The target is the FKBP-type PPIase domain of FK506-binding protein 4 from Dictyostelium discoideum, and the binder is an antibody Fv. Every structure and outcome here comes from computation, with no experiment behind it.

Target sequence: GKKVGVKYIGKLTNGKTFDSSLRTPFTFRIGIREVIRGWDIGVASMKVGGKRRLTIPADLAYGRSGAPPSIPPNATLIFDVELVSCA

Starting design: VH: QVQLVQSGAEVKKPGSSVKVSCKASGGTDDSYIISWVRQAPGQGLEWMGGIFPIFGLTNYAQKFQGRVTITADESTSTAYMELSSLRSEDTAVYYCARNNFLQRFFAFWGQGTLVTVSS VL: DIQMTQSPSSLSASVGDRVTITCRASQSVGDILNWYQQKPGKAPKLLIYAADVLESGVPSRFSGSGSGTDFTLTISSLQPEDFATYYCQQMYSTPFTFGQGTKVEIK

Modelled complex:
């Protein structure tokens, strides 16, 4: 439920970048499904200043539908994340 | 907090085009989607399409493919929706909405722009 | 396209009443189902996302439930400011579709 700020870059398994927020942290409330489930799981245990690579299977991301045109169906996602704030 | 301010109401003739703007202020994240949703008088809401400005990627509802063009100017934090070959059934309030790519809800909405198409 | 069907299309209720609005998807949308409130002349306002999570600042008398294809919005004790039109919306797959709306009117 705490408000977190995260810098990140997201890539498909073929290395193609589909999303990033490297300059400005993305702020959201953790653990309440504001974001894809893999982020709620993968970010919840991080400490401020921490960096982590998340490999997120489709079931915890965008599933069978994907998010066209950026995310194909059934895609595994790789995020490099940095937790920069937690309030 | 994000505020979305749209351009003013327009009156258009059938066969013409309209371009509506949506300027964001207060946004803190680099990653966002701008969608356009319209509402004909007395009717429900209809998603038209959206743009992911970082990569210039667009996605249009099939119903509007070929008539709608959505663009963004990151330097001015402004998105645009242009609808061509206007018909009377395109009379509607046009809203812009914004979310982060990782979020699956429209938290922020513009005030709406009435476009009236009449002969 | 995923069709969203709301019922009822309108209802009349008194302050204090419990109001229930349903939304059915033509195919599973998991829990990627949102509810919006819209008052005349205003933009929609997000009430609930992920089927059952209240948006910040939304009164606790609003609640959502459901997953897959069948979803419900409940207002436990209707207040004067709740007379509005309510829309469900799936964001599971494009095109992101809305229900037809449910107008809640004063009795």
């Amino acid at each position: 439920g705490k408000k977190v700020g995260v810098k990140y870059i997201g890539k498909l398994t073929n290395g193609k970048t589909f999303d990033s927020s490297l300059r400005t942290p993305f702020t959201f409330r953790i653990g309440i499904r504001e974001v894809i489930r893999g982020w709620d799981i993968g970010v919840a245990s991080m400490k401020v200043g921490g960096k982590r690579r998340l490999t997120i299977p489709a079931d915890l991301a965008y599933g069978r539908s994907g998010a066209p045109p950026s995310i194909p169906p059934n895609a595994t996602l790789i995020f490099d994340v940095e937790l920069v704030s937690c309030a | 907090q994000v505020q979305l301010v749209q351009s003013g109401a327009e009156v258009k003739k059938p066969g013409s085009s309209v371009k509506v703007s949506c300027k964001a202020s207060g946004g803190t994240d680099d990653s966002y989607i701008i969608s356009w949703v319209r509402q004909a008088p007395g009717q429900g809401l209809e998603w038209m399409g959206g743009i992911f400005p970082i990569f210039g990627l667009t996605n249009y509802a099939q119903k509007f493919q070929g008539r709608v063009t959505i663009t963004a100017d990151e330097s001015t934090s402004t998105a645009y929706m242009e609808l061509s070959s206007l018909r009377s059934e395109d009379t509607a309030v046009y809203y812009c909405a914004r979310n982060n790519f990782l979020q699956r809800f429209f938290a922020f909405w513009g005030q709406g722009t009435l476009v009236t198409v009449s002969s | 396209d995923i069709q969203m069907t709301q019922s009822p299309s309108s209802l009349s209720a008194s302050v204090g009443d419990r109001v229930t609005i349903t939304c059915r998807a033509s195919q599973s949308v998991g829990d990627i189902l949102n509810w919006y409130q819209q008052k005349p002349g205003k933009a929609p306002k997000l009430l609930i996302y992920a089927a059952d999570v209240l948006e910040s600042g939304v009164p606790s008398r609003f609640s959502g439930s459901g997953s897959g294809t069948d979803f419900t919005l409940t207002i436990s004790s209707l207040q004067p400011e709740d007379f509005a039109t309510y829309y469900c919306q799936q964001m599971y797959s494009t095109p992101f579709t809305f229900g037809q709306g449910t107008k809640v009117e004063i009795k």

Residues are numbered sequentially along each chain, not by an antibody scheme. Binder residues are marked VH or VL.

In the starting model, CDR-H3 reaches into a largely hydrophobic pocket on the target, with VH Phe101 and Leu102 making the broadest contacts. CDR-H1 and CDR-H2 lie along the target's stretch from Phe18 to Phe26, and CDR-H2 also reaches its Pro68 and Pro69. VL meets the target mainly at Arg33, Glu34 and Ser65.

What happens when VH S31Q, VL D31Q and VL Y92L are made together?

VH Ser31 hydrogen-bonds to the target's Tyr8 and Asp19, and VL Asp31 forms a salt bridge with its Arg33. VL Tyr92 rests on the target's Ser65 and makes a backbone hydrogen bond with it. The variant underperforms the starting design in silico by a wide margin, and no reliable complex emerges. A longer side chain at VH 31 and a lost charge at VL 31 are both plausible causes, but the three edits cannot be separated.

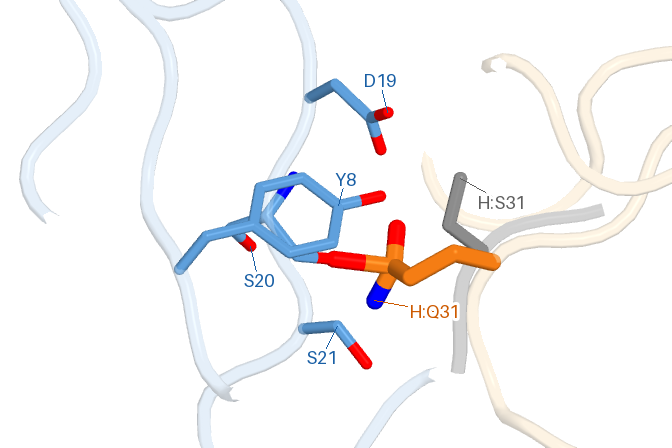
VH S31Q is shown near the target's Tyr8, Asp19, Ser20 and Ser21, with the old side chain gray, the new one orange and target residues blue. Throughout, dashed lines are the polar contacts of just the one model drawn; the discussion ignores those that don't recur across predictions.

How does the design respond to VL V53R?

VL Val53, in CDR-L2, only grazes the target's Ile32 and Arg33. In silico the variant is about level with the starting design, which stays in place. The new arginine packs against Ile32 but brings its positive charge close to Arg33, so a little extra contact may be offset by repulsion.

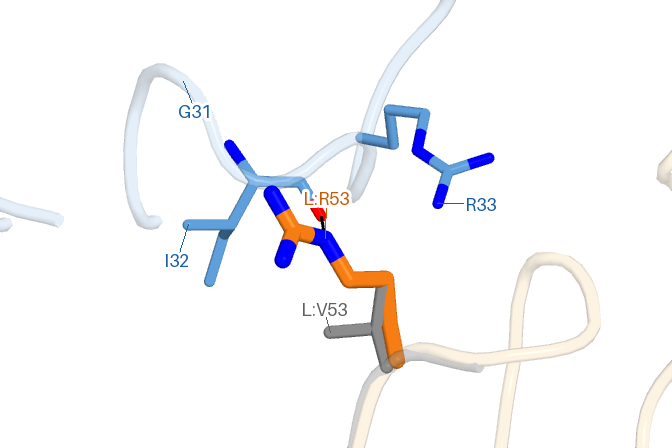
VL V53R is shown beside the target's Gly31, Ile32 and Arg33.

What about combining VH S31I, F101Y and F105Y?

VH Ser31 supplies its hydroxyl to the target's Tyr8 and Asp19. VH Phe101 packs against the target's Phe18, Asp19, Tyr62, Ser70 and Ile71, with a backbone hydrogen bond to Tyr62, while VH Phe105 leans on its Glu34. This combination underperforms heavily in silico, and its placement on the target is uncertain. Isoleucine cannot make the serine's side-chain hydrogen bonds, and a hydroxyl at VH 101 may crowd a snug site, though neither effect is isolated.

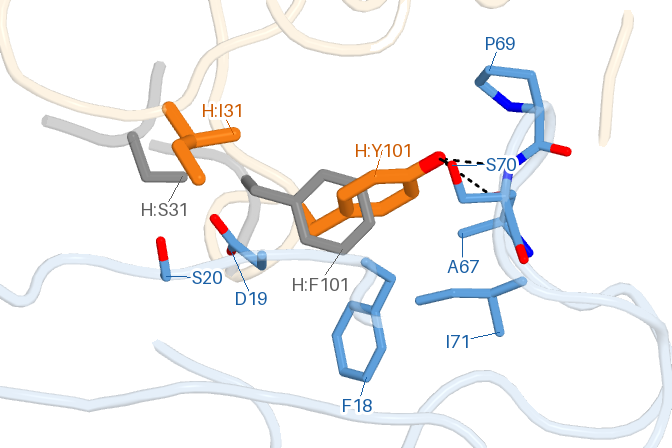
VH F101Y and S31I are shown with target residues including Phe18, Asp19, Ser70 and Ile71.

What does VH F101W do alone?

The original phenylalanine sits among the target's Phe18, Tyr62 and Ile71. With tryptophan, the design severely underperforms in silico and has no dependable binding mode. This single edit suggests that the site has too little room for a double ring.

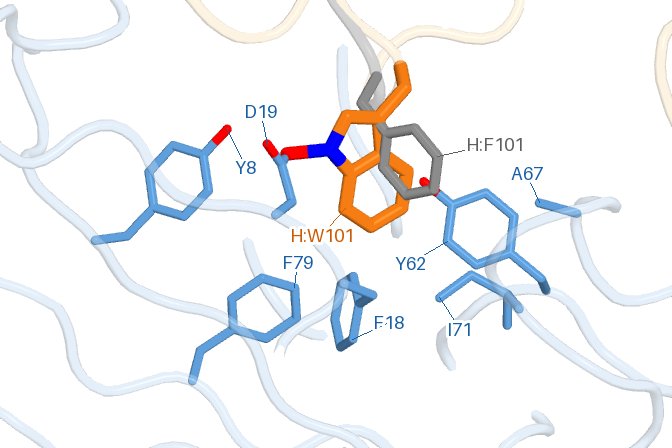
VH F101W is shown among target residues including Phe18, Asp19, Tyr62 and Ile71.

How do VH L102F, VH Q103S and VL S93P fare as a set?

VH Leu102 nestles against the target's Tyr8, Phe26, Val35, Ile36, Trp39 and Phe79. VH Gln103 packs on the target's Phe26 and hydrogen-bonds to its Glu34, while VL Ser93 just brushes its Ser65. The set badly underperforms in silico, leaving no trustworthy model of the complex. A rigid ring may fit the pocket less well than leucine, serine may be too short to reach Glu34, and proline may constrain CDR-L3.

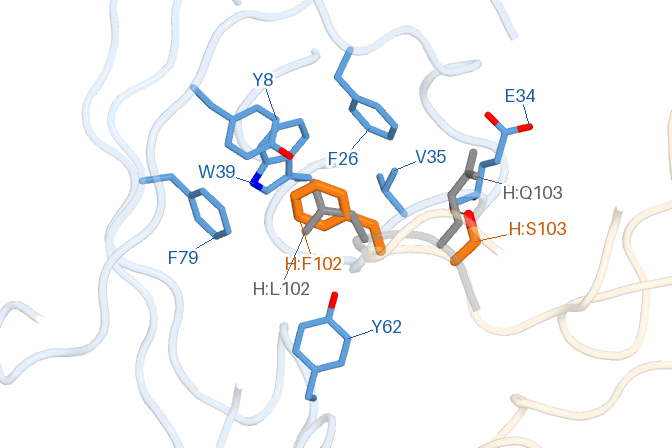
VH L102F and Q103S are shown with target residues including Tyr8, Phe26, Glu34 and Trp39.

What follows from VH S31T?

The serine being replaced hydrogen-bonds to the target's Tyr8 and Asp19. The variant underperforms sharply in silico, without a well-defined position on the target. Threonine keeps the hydroxyl and adds only a methyl group, so the likely explanation is that branching crowds the site or turns the hydroxyl away from its partners.

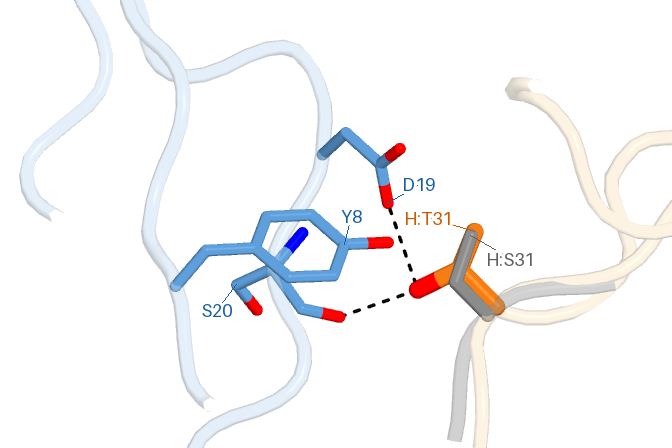
VH S31T is shown next to the target's Tyr8, Asp19 and Ser20.

What if VH D30E, F101D and L102V come together?

VH Asp30 lies against the target's Ser21, Arg23 and Thr24 and makes a web of hydrogen bonds along that stretch, many to its backbone. VH Phe101 and Leu102 occupy the pocket. In silico this variant underperforms by a long way, and no convincing complex forms. Aspartate at VH 101 would put a charge in hydrophobic surroundings beside the target's acidic Asp19. Valine may also underfill the pocket and glutamate overshoot the loop, so no one edit can be blamed.

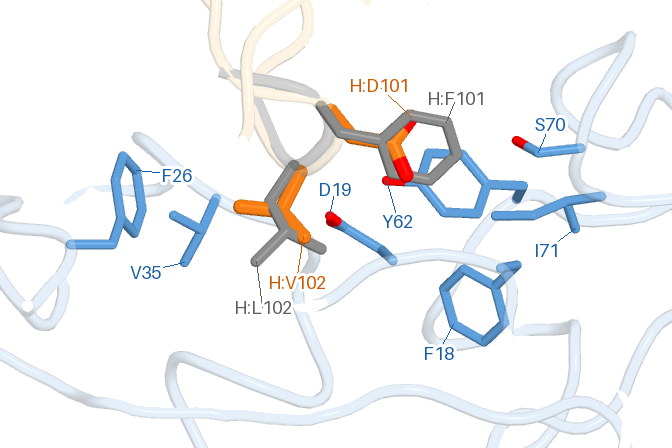
VH L102V and F101D are shown with target residues including Phe18, Asp19, Phe26, Val35 and Tyr62.

Where do VH N100H, VH F105Y and VL S93G lead?

VH Asn100 packs on the target's Phe26, VH Phe105 on its Glu34, and VL Ser93 has only a glancing contact with its Ser65. The variant outperforms the starting design in silico and becomes the best design so far, with all three edits carried forward.

VH His100 keeps the Phe26 contact and also packs on and hydrogen-bonds to the target's Tyr8. VH Tyr105 and VL Gly93 touch what their predecessors did. Elsewhere, VH Leu102 gains a backbone-to-backbone hydrogen bond with the target's Ile36 and VL Tyr92 bonds to the backbone of its Arg64, while VH Asp30 loses some contacts. CDR-H3 may be better seated, but the credit belongs to the set.

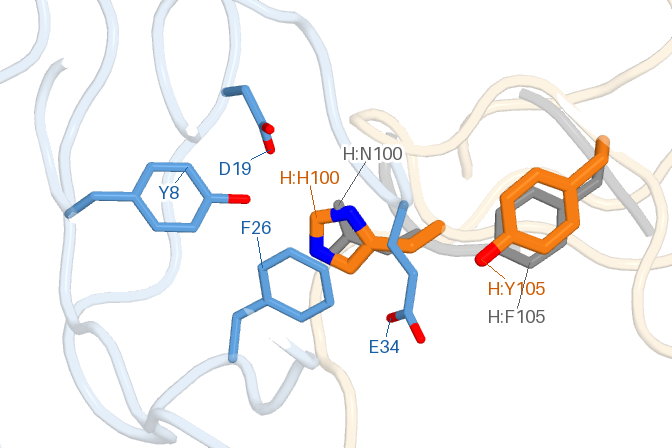
VH N100H and F105Y are shown with the target's Tyr8, Asp19, Phe26 and Glu34.

What is the effect of VH S31A on this new background?

VH Ser31 is the small polar residue facing the target's Tyr8 and Asp19. Alanine makes the design underperform the best design so far drastically in silico, with no credible docked arrangement. Since alanine adds no bulk, the missing hydroxyl is the probable cause. Together with the threonine result, this suggests the site needs both a hydroxyl and a small, unbranched shape.

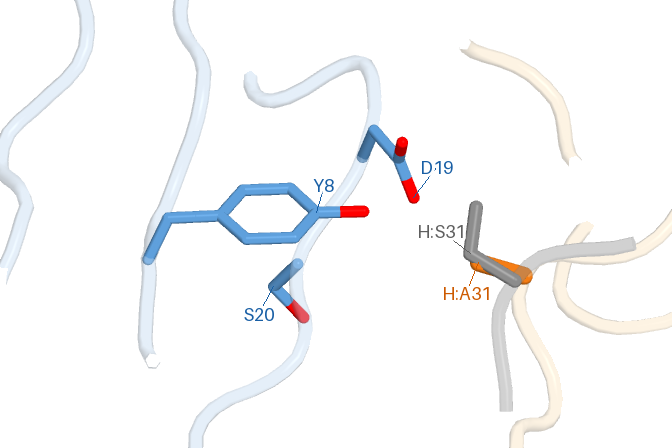
VH S31A is shown facing the target's Tyr8, Asp19 and Ser20.

How does the trio of VH L57Y, VH H100W and VL D52V compare?

VH Leu57 rests on the target's Pro69, VH His100 engages its Tyr8 and Phe26, and VL Asp52 forms a salt bridge with its Arg33. The trio greatly underperforms the best design so far in silico, and the Fv cannot be placed with confidence. Tryptophan may be too large for a spot that accepts asparagine and histidine, but the other two edits could also contribute.

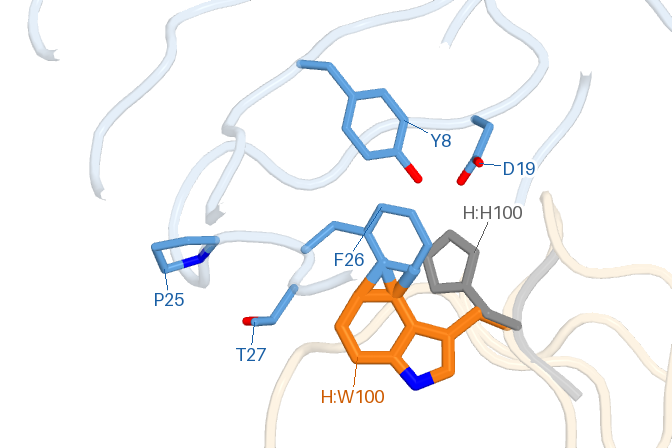
VH H100W is shown near target residues including Tyr8, Asp19 and Phe26.

What comes of VH L57I, VH L102F and VL Y49S?

VH Leu57 touches the target's Pro69, and VH Leu102 fills the pocket while bonding to the backbone of its Ile36. VL Tyr49, a framework residue, packs on the target's Glu34 and hydrogen-bonds to the backbone of its Ile32. Against the best design so far, the variant underperforms by a large margin in silico.

VH Ile57 still touches Pro69, but VL Ser49 makes no lasting contact. VH Phe102 keeps most of the pocket contacts yet loses both the packing and the hydrogen bond with Ile36. VH Phe101 also lets go of the target's Tyr62, and VH Gln103 loses its bond to Glu34, although VH Asp30 gains contacts. The bigger ring may displace CDR-H3, with the loss of the VL tyrosine possibly adding to the cost.

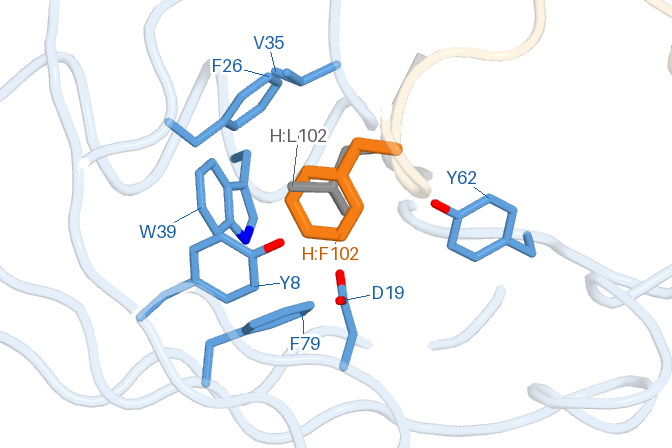
VH L102F is shown among target residues including Tyr8, Phe26, Val35, Trp39 and Phe79.

And what of VH R104G, VH Y105W and VL E55P?

VH Arg104 hydrogen-bonds to the backbone of the target's Ala61 and packs on its Tyr62. VH Tyr105 lies against the target's Glu34, and VL Glu55 skims its Arg29. The result underperforms the best design so far steeply in silico, with no settled binding geometry. Glycine removes the arginine side chain and may loosen CDR-H3, though the bulkier tryptophan or the proline could matter too.

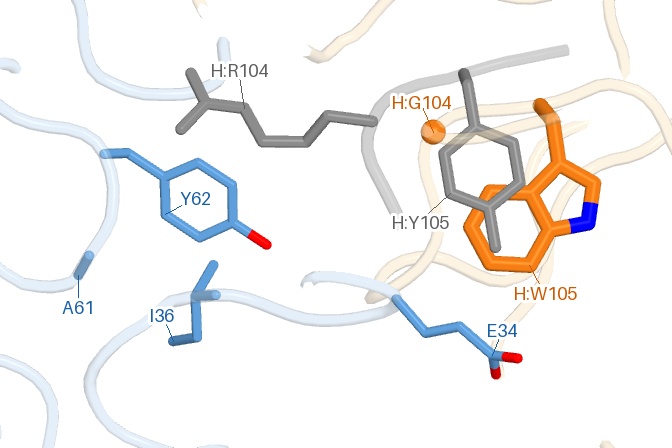
VH R104G and Y105W are shown with the target's Glu34, Ile36, Ala61 and Tyr62.

What does VH I54Q bring?

VH Ile54, in CDR-H2, makes only faint contact with the target's Ser20. This variant outperforms the best design so far in silico and takes its place. The glutamine hydrogen-bonds to both the side chain and the backbone of Ser20. Nearby, VH Asp30 picks up contacts with the target's Ser21, Leu22 and Arg23, while VH Phe55 stops packing on its Asp19. The gain probably comes from giving a polar patch an amide partner where isoleucine offered it little.

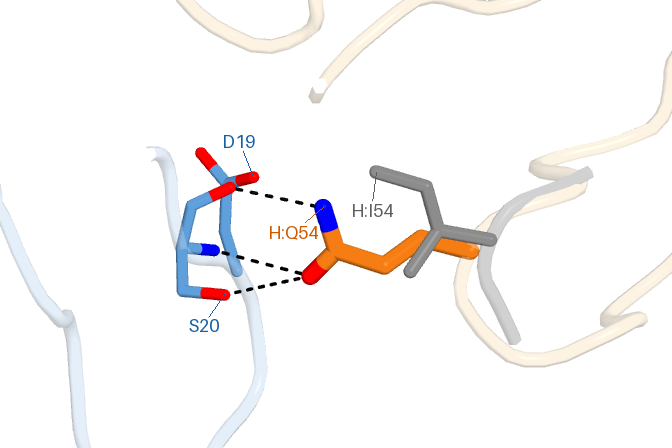
VH I54Q is shown beside the target's Asp19 and Ser20.

How do VH H100N, VH F101L and VL V53R work together?

VH His100 contacts the target's Tyr8 and Phe26, VH Phe101 packs around its Phe18, Tyr62 and Ile71, and VL Val53 lightly touches its Ile32 and Arg33. In silico the combination outperforms the best design so far, and all three edits are kept.

Restored to asparagine, VH 100 touches only Phe26, so the histidine's bond to Tyr8 is evidently dispensable here. VH Leu101 packs on Phe18, Asp19 and Ile71 and retains the backbone hydrogen bond to Tyr62. VL Arg53 packs on Ile32 and Arg33 and bonds to the Ile32 backbone, despite the nearby like charge. VL Tyr49 gains contacts with those same two residues and VH Thr28 bonds to the target's Thr24, while VL Tyr92 loses its bond to Arg64.

A compact hydrophobic side chain at VH 101 may let the loop settle more comfortably. However, leucine is not tested alone, and V53R, neutral by itself earlier, could act differently on this background.

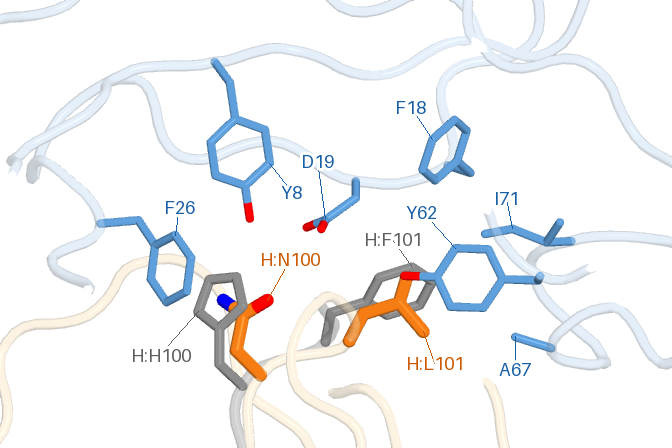
VH F101L and H100N are shown with target residues including Tyr8, Phe18, Phe26, Tyr62 and Ile71.

What difference does VL D52Y make?

VL Asp52 forms a salt bridge with the target's Arg33. The variant roughly matches the best design so far in silico, and the edit is not kept. The tyrosine finds no steady partner, VL Ala50 loses its backbone hydrogen bond to Arg33, and VL Arg53 loses its bond to the target's Ile32. Arg53 also no longer holds its charge close to Arg33, which may offset those losses. This salt bridge appears optional, perhaps because VL Asp31 also pairs with Arg33.

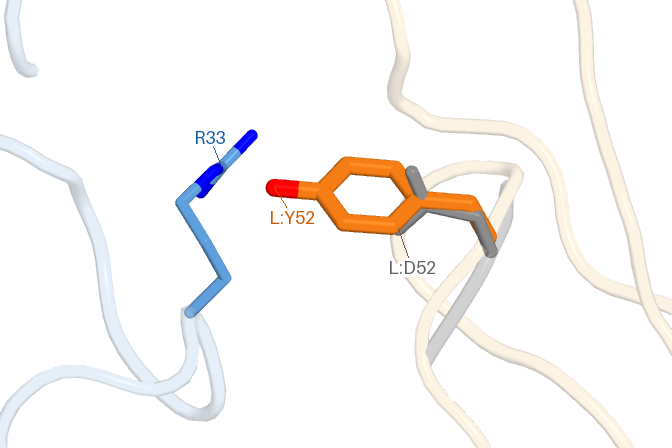
VL D52Y is shown next to the target's Arg33.

Which design comes out best overall?

It is the one carrying VH I54Q, F101L and F105Y with VL V53R and S93G, and with VH 100 back at asparagine. It far outperforms the starting design in silico, and its interface is predicted with confidence.

Final design: VH: QVQLVQSGAEVKKPGSSVKVSCKASGGTDDSYIISWVRQAPGQGLEWMGGIFPQFGLTNYAQKFQGRVTITADESTSTAYMELSSLRSEDTAVYYCARNNLLQRYFAFWGQGTLVTVSS VL: DIQMTQSPSSLSASVGDRVTITCRASQSVGDILNWYQQKPGKAPKLLIYAADRLESGVPSRFSGSGSGTDFTLTISSLQPEDFATYYCQQMYGTPFTFGQGTKVEIK

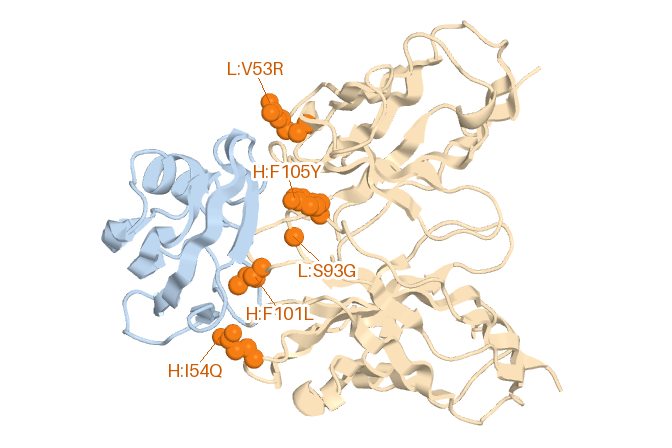
The whole final complex is shown with the target pale blue, the binder pale orange and the side chains that differ from the start as orange spheres.

So what does this target want from a binder?

The predictions favor moderately sized hydrophobic side chains at the tip of CDR-H3. Leucine at VH 102 fills the pocket lined by the target's Tyr8, Phe26, Val35, Ile36, Trp39 and Phe79, and leucine or phenylalanine suits VH 101, against its Phe18 and Ile71. Tryptophan at VH 101 is disfavored by itself. Tyrosine or aspartate there, phenylalanine or valine at VH 102, and tryptophan at VH 100 appear only in combinations that score poorly.

Around the pocket, the predictions favor well-fitted polar partners. The clearest are serine at VH 31 for the target's Asp19, where even threonine and alanine are poor substitutes, and glutamine at VH 54 for its Ser20. The best model also keeps VH Asp30 on the target's loop from Ser21 to Thr24, VH Gln103 on its Glu34, and VH Arg104 on its Ala61 and Tyr62. VL Tyr49 lies along the target's Ile32 to Glu34, and VL Asp31 pairs with its Arg33 and Arg37, though none of these supporting residues is tested alone.

VL 52 and 53 look more forgiving. The main things the predictions warn against are crowding the pocket and altering VH Ser31.